# Fitting an antibody to a bacterial RNA polymerase domain

A surface that mixes lysine and arginine with leucine and tyrosine poses a chemical problem. Its long basic side chains offer both charged tips and greasy stems, so a binder must balance ion pairing against close nonpolar contact. The target here is a Cytophagaceae protein containing an RNA polymerase alpha subunit C-terminal domain, and the binder is an antibody Fv.

Target sequence: MQNPKIMAECILKSDAQSQAWYKEQISLLDPLILALGLSQPALRALVNLEVSNVSDLKRLNKETIYNSHGIGPKAYRKLETLF

Starting antibody: VH: QVQLVQSGAEVKKPGSSVKVSCKAFGGTSSIYEISWVRQAPGQGLEWMGRIITIFGTTNYAQKFQGRVTLIADKSTNTAYMELSSLRSEDTAVYYCAGMPDDDDDEYNPIWGQGTMVTVSS VL: DIQMTQSPSSLSASVGDRVTITCRASQGVFIDLAWYQQKPEKAPKSLIYAASFLKSGVPSRFSGSGSGTDFTLTISSLQPEDFATYYCQQSYSNPWTFGGGTKVEIK

The two are predicted to dock like this:
Amino acid sequence: MQNPKIMAECILKSDAQSQAWYKEQISLLDPLILALGLSQPALRALVNLEVSNVSDLKRLNKETIYNSHGIGPKAYRKLETLF
Amino acid sequence: QVQLVQSGAEVKKPGSSVKVSCKAFGGTSSIYEISWVRQAPGQGLEWMGRIITIFGTTNYAQKFQGRVTLIADKSTNTAYMELSSLRSEDTAVYYCAGMPDDDDDEYNPIWGQGTMVTVSS
Amino acid sequence: DIQMTQSPSSLSASVGDRVTITCRASQGVFIDLAWYQQKPEKAPKSLIYAASFLKSGVPSRFSGSGSGTDFTLTISSLQPEDFATYYCQQSYSNPWTFGGGTKVEIK
């Protein structure tokens, strides 16, 4: 239910509604993650990975993070500094 | 674009300390991460440590632990490397290398011009 | 510490040759590997990051490949300006470490 609901919300949201939803989810991220100065695509990728804090980030392996859409080499490097 | 400019060459006595500056100029970007790398005459590159400027956190190579101190001053866009208890083996060119904190998604470290430090008795 | 072993330590090649330089890590470093070029009395210059990504402005004759422990820098057609020493560096684990360098000389 929860995973299909998350996917359905992404599919059903308009561009403006999706932007508002992501903006809100991004604002709730851990201040340490926000301090990294990541690009919007990278921040959206963290939301899609269900990462909200540093503990969530550390449970992922580096390959999963690097292969996520929106996380390029610079974003990956910055996230790595929190491990 | 952003450039890193280091302080001038230094001649030091054994047992003294040296403090090398690395200042970012140009562009609107700050530098997220500064690494310090040295190169003795005719030798390869040796990583000394790095500092994450926004957190002030450092990592040092074991060889330099206890002798090196890295400092970042975000207000002046300047990083410093201080190496104490100098020996003749510390004679080298010291480089800073930094990652710009810009909106370019490319991991793209830039290098300072190097600072020659000569330690002679 | 992760040791980085470069091969060869030096080589001579002619303009137009394909040049291959290898870098082997003593432990897996994923794709956290960079390649640098250094000319005499100059600061190093970034060529490749994340094992295979070419830095903007670097000629397309340069390429990087590999992951884990075995990495390769290739110059597809050596040019006179490619006469330099090349270094790999891992940034997977502290301390970061450089390979010993490969000096490329033009015949």

All structures and outcomes described here come from computation, and none from experiment. Numbering is sequential along each chain, and antibody residues are marked VH or VL. Each step makes one edit to the baseline, the best design so far.

At the start, VH CDR-H2 covers a mostly helical patch formed by target Leu32, Ala35, Leu36, Thr81 and Leu82. CDR-H3 runs past target Lys74, Arg77 and Lys78, while VL meets the region around target Tyr66 and Tyr76.

## The long heavy-chain loop and CDR-L1

What does VH M99E do in CDR-H3? It is predicted to weaken binding. VH Met99 lies against target Lys74 and Arg77, whereas glutamate keeps only the lysine contact. VH Tyr107 gains a hydrogen bond to that arginine, but methionine's nonpolar length may suit these basic side chains better than another charge does.

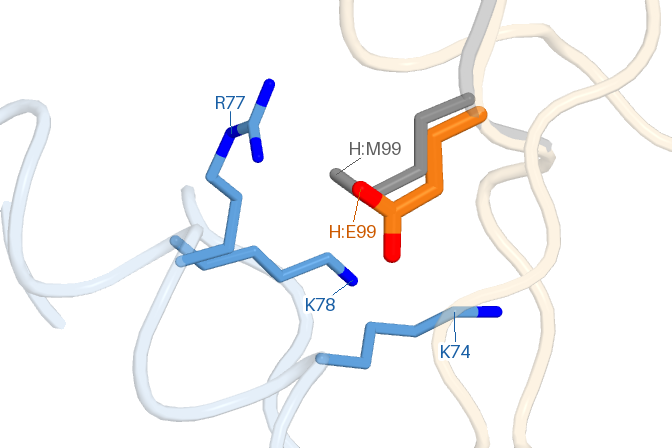
VH M99E beside target Lys74, Arg77 and Lys78, with the old side chain gray, the new one orange and the target's residues blue. Throughout, dashed lines are the polar contacts of just the one model drawn; a bond that most other predictions lack is treated as absent in the text.

How does VL I31G fare in CDR-L1? The variant is far less likely to bind, by the model. VL Ile31 rests on target Tyr66, and with glycine the antibody cannot be placed reliably. Glycine plausibly removes support for the ring and loosens the loop, though there is no dependable structure to confirm this.

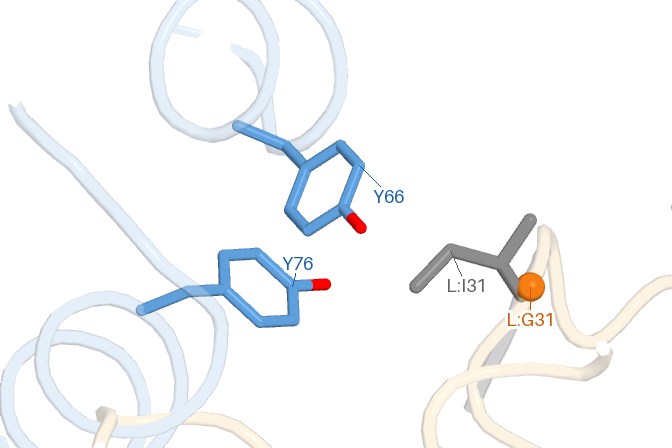
VL I31G near target Tyr66 and Tyr76, with the variant laid onto the earlier design's pose.

What follows from VH D105Y in CDR-H3? The edit is predicted to be deleterious. VH Asp105 nestles against target Gly72 and hydrogen-bonds to the backbone of both that glycine and Lys74. Tyrosine only grazes the lysine, and farther away VH Phe55 loses target Leu36 and Leu82. A small polar side chain seems to fit this stretch of backbone better than a bulky ring.

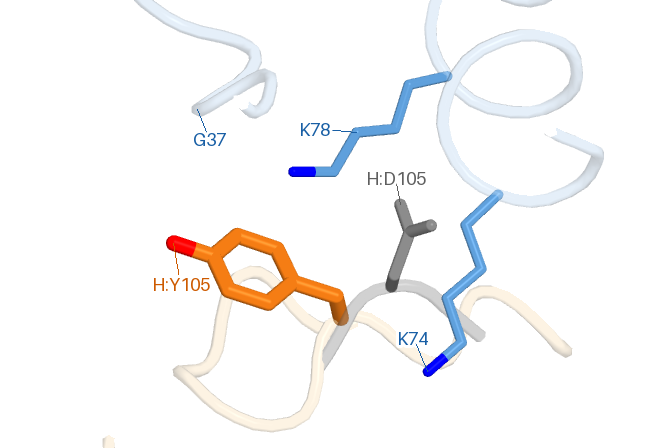
VH D105Y with target Gly37, Lys74 and Lys78, the old binder laid onto the new pose.

## CDR-H1 and the base of CDR-H3

What happens with VH Y32F in CDR-H1? This edit is predicted to strengthen binding, and it enters the baseline. Phenylalanine keeps the tyrosine's contacts with target Leu36, Lys78 and Thr81, giving up the hydrogen bond to the threonine. Nearby, VH Tyr107 gains a hydrogen bond to target Arg77. The ring appears to be what matters, and the hydroxyl may not repay the cost of leaving water.

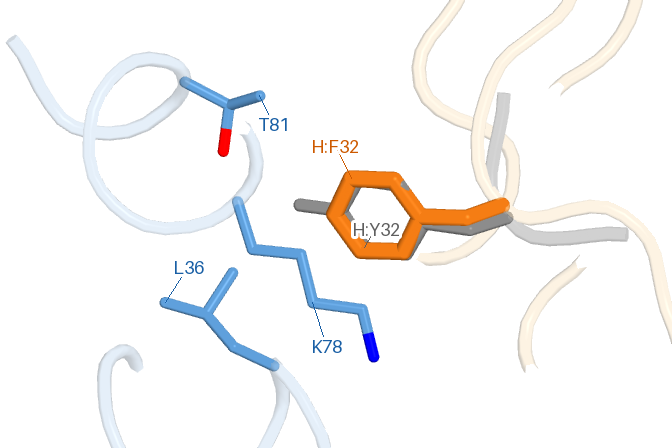
VH Y32F beside target Leu36, Lys78 and Thr81.

How does VH M99E behave on this baseline? Again the model makes binding less likely. Glutamate now forms a salt bridge with target Lys74, yet still loses methionine's contact with target Arg77. An added ion pair need not make up for lost packing.

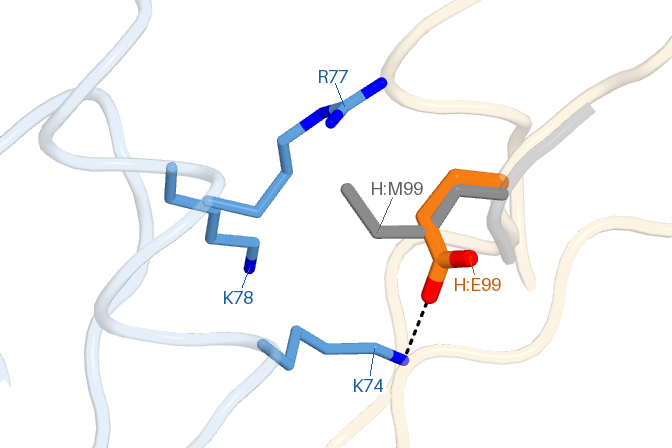
VH M99E beside target Lys74, Arg77 and Lys78.

## CDR-L1 and the acidic stretch of CDR-H3

What does VL F30Y do in CDR-L1? Predicted binding weakens. VL Phe30 sits among target Lys62, Glu63, Tyr66 and Tyr76. With tyrosine, the antibody docks differently and the ring lies by target Glu9 and Leu12. The original niche may have little room for a hydroxyl.

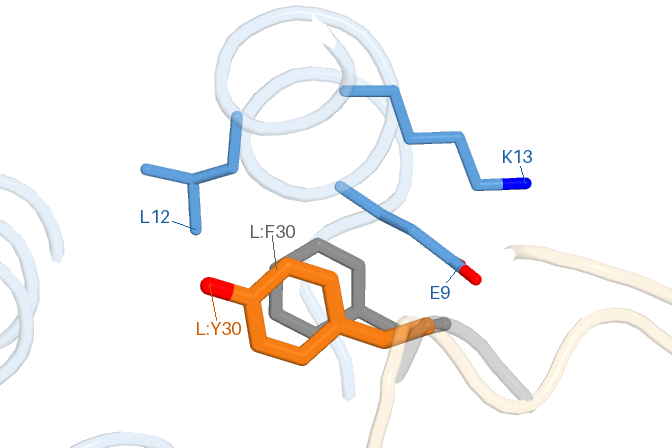
VL F30Y with target Glu9, Leu12 and Lys13, the old binder laid onto the new pose.

How does VH D101Q fare in CDR-H3? It is predicted to be neutral, so the baseline stands. The salt bridge from VH Asp101 to target Lys78 gives way to a backbone hydrogen bond with the same lysine. VH Asp102 and Asp104 also lose their bonds to target Lys74. The charge at VH 101 therefore looks dispensable when the replacement is polar.

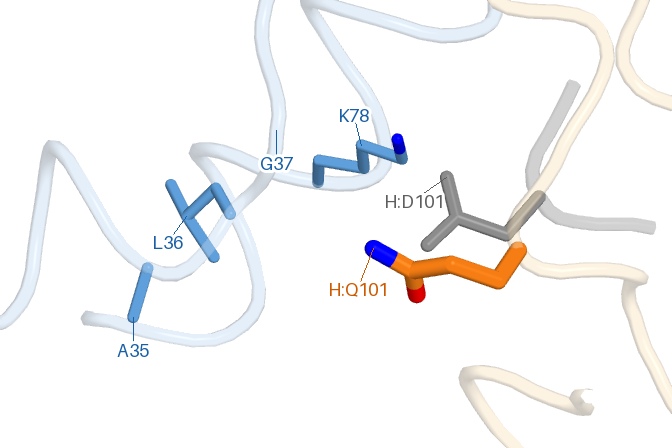
VH D101Q near target Ala35, Leu36, Gly37 and Lys78.

What about VL F30L? The edit is predicted to be strongly deleterious. The binding mode changes, and leucine merely brushes target Cys10 and His69, away from the phenylalanine's niche. Hydrophobicity alone appears insufficient, perhaps because a branched side chain cannot match a flat ring against the target's tyrosines.

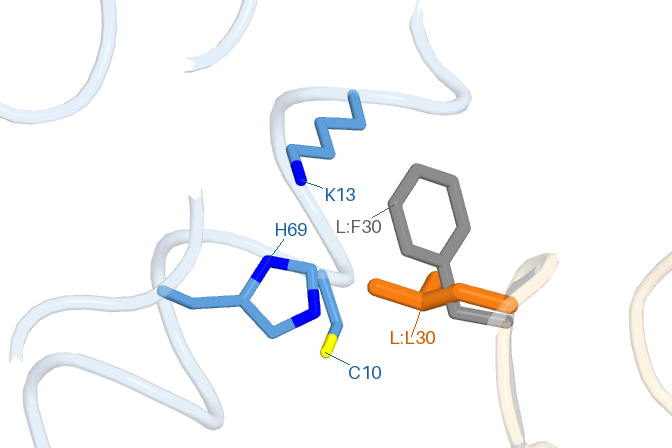
VL F30L with target Cys10, Lys13 and His69, the old binder laid onto the new pose.

And VL F30V? By the model, binding becomes much less likely. The antibody again sits differently, and the shorter valine finds no lasting partner on the target. Together, the edits at VL 30 suggest a site that needs both aromatic shape and an unsubstituted ring.

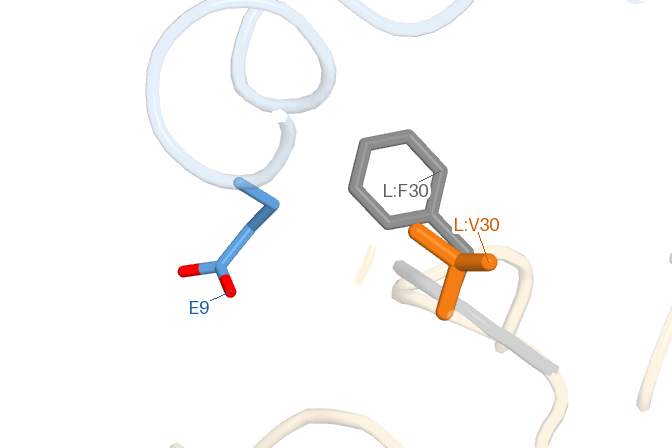
VL F30V with target Glu9, the old binder laid onto the new pose.

## The heavy chain along the basic helix

What comes of VH F32R in CDR-H1? It is predicted to weaken binding greatly. Phenylalanine's fit against target Leu36, Lys78 and Thr81 is replaced by a complex too uncertain to interpret. A likely reason is that arginine brings a positive charge beside a leucine and a lysine, where either aromatic ring is accommodated.

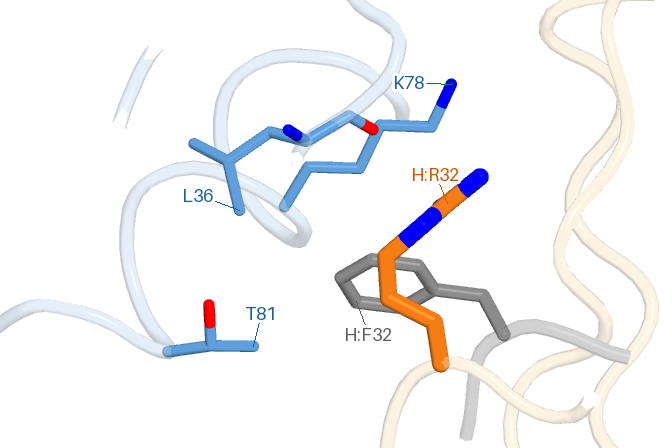
VH F32R beside target Leu36, Lys78 and Thr81.

What does VH D102V do in CDR-H3? The predicted effect is neutral, and the edit is not kept. VH Asp102 loses its salt bridge with target Lys74, but valine makes a backbone hydrogen bond to that lysine, and VH Asp104 takes over the ion pair. Neighbouring acids in this loop seem able to cover for one another.

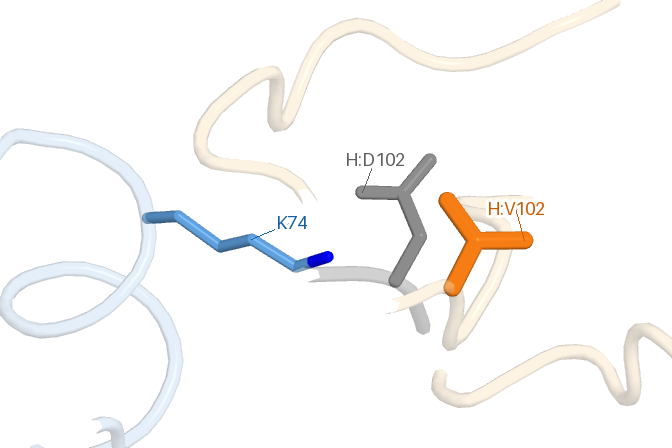
VH D102V beside target Lys74.

How does VH D101F fare? The model rates this variant far less likely to bind. The salt bridge to target Lys78 disappears, the ring settles on target Ala35, and the antibody shifts. VH Phe32 loses target Lys78, VH Glu33 loses target Arg77, and VH Ile52 loses target Thr81. Since glutamine is tolerated here, bulk or hydrophobicity is a likelier cause than the missing charge.

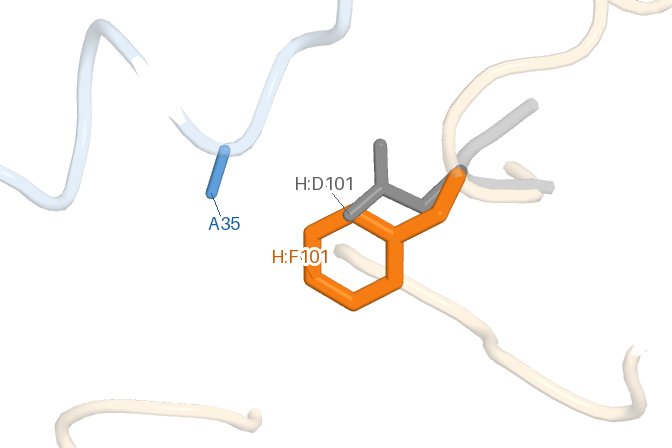
VH D101F with target Ala35, the old binder laid onto the new pose.

And VH D101W? Predicted binding falls sharply. Tryptophan exchanges the bridge to target Lys78 for contact with target Leu36. Meanwhile VH Phe55 loses target Ala35, and VH Met99 and Tyr107 lose their interactions with target Arg77. Both rings tried at VH 101 reach the nonpolar patch, apparently at the expense of existing contacts.

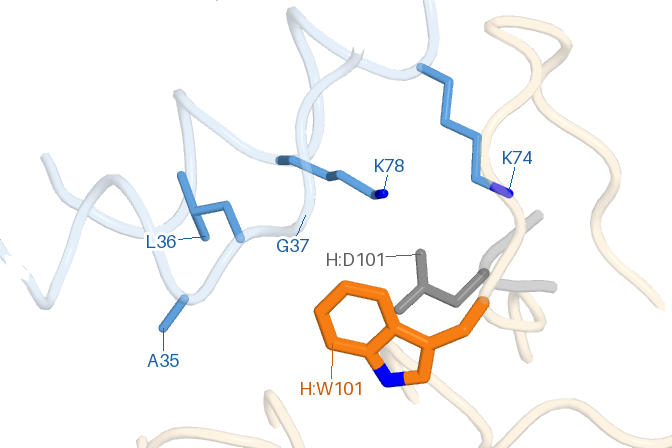
VH D101W near target Ala35, Leu36, Gly37, Lys74 and Lys78.

## Around target Arg77

What does VH E33Y do in CDR-H1? It is predicted to be beneficial and joins VH Y32F in the baseline. Glutamate's salt bridge with target Arg77 is replaced by a ring lying against that arginine, possibly allowing a cation–π interaction. CDR-H3 also adjusts: VH Asp105 gains contact with target Pro73, and both it and VH Glu106 form new hydrogen bonds to target Lys74. These gains may outweigh the lost bonds, which include one between VH Tyr107 and the arginine.

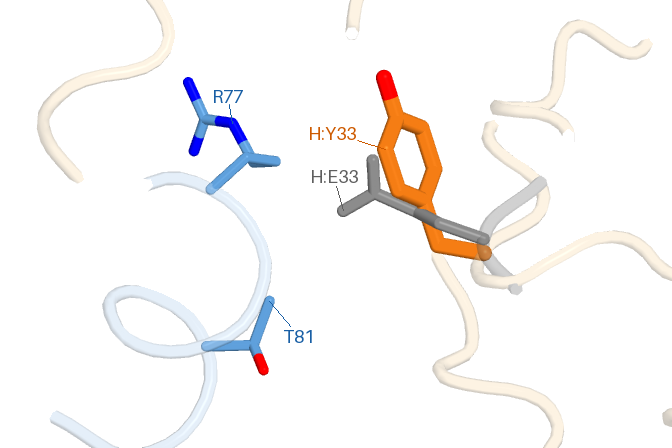
VH E33Y beside target Arg77 and Thr81.

What follows from VL D32W in CDR-L1? The edit is predicted to be highly deleterious. In the baseline, VL Asp32 hydrogen-bonds to target Tyr76 and forms a salt bridge with target Arg77. Tryptophan spreads over target Tyr66, Pro73, Tyr76 and Arg77 but makes neither bond. VH Tyr33 loses the arginine and VL Phe30 loses target Tyr76, suggesting that the large ring crowds out its neighbours.

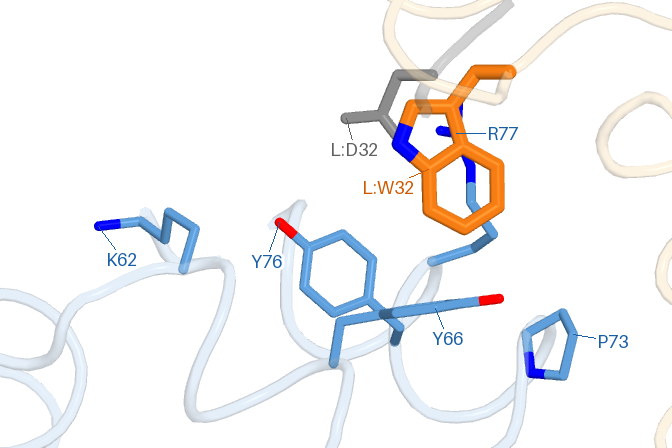
VL D32W among target Lys62, Tyr66, Pro73, Tyr76 and Arg77.

## The whole interface

The best design carries VH Y32F/E33Y with VL unchanged. By the model it is far more likely to bind than the starting antibody, although confidence in its interface is only moderate.

Final antibody: VH: QVQLVQSGAEVKKPGSSVKVSCKAFGGTSSIFYISWVRQAPGQGLEWMGRIITIFGTTNYAQKFQGRVTLIADKSTNTAYMELSSLRSEDTAVYYCAGMPDDDDDEYNPIWGQGTMVTVSS VL: DIQMTQSPSSLSASVGDRVTITCRASQGVFIDLAWYQQKPEKAPKSLIYAASFLKSGVPSRFSGSGSGTDFTLTISSLQPEDFATYYCQQSYSNPWTFGGGTKVEIK

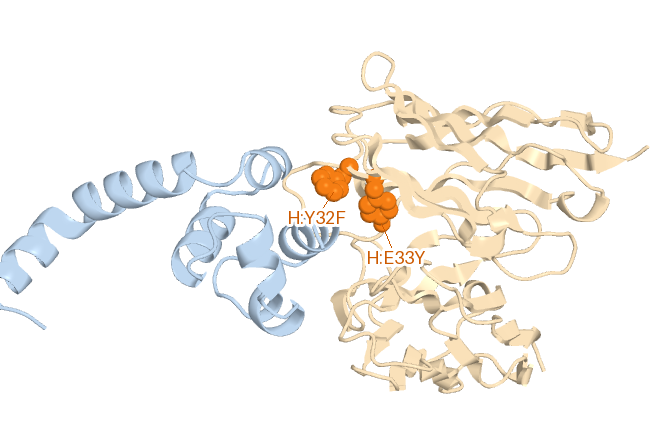
The final complex, with the target pale blue, the binder pale orange and the side chains that differ from the start as orange spheres.

The predictions favor aromatic rings at particular sites: phenylalanine at VH 32 against target Leu36, Lys78 and Thr81, tyrosine at VH 33 against target Arg77, and phenylalanine at VL 30 by target Tyr66 and Tyr76. They also favor nonpolar support from VH Met99 and VL Ile31. VH Ile52, Ile54 and Phe55 cover the target's leucine-rich patch, though no edit tests them.

Small polar residues are favored at VH 105, against the target backbone, and at VL 32, by target Tyr76 and Arg77. VH 101 accepts aspartate or glutamine, and VH 102 can give up its charge. The predictions argue against large rings at VH 101, VH 105 and VL 32, arginine at VH 32, glutamate at VH 99, glycine at VL 31, and a hydroxylated or aliphatic replacement at VL 30. On this basic surface, they favor a close fit over simply adding negative charge.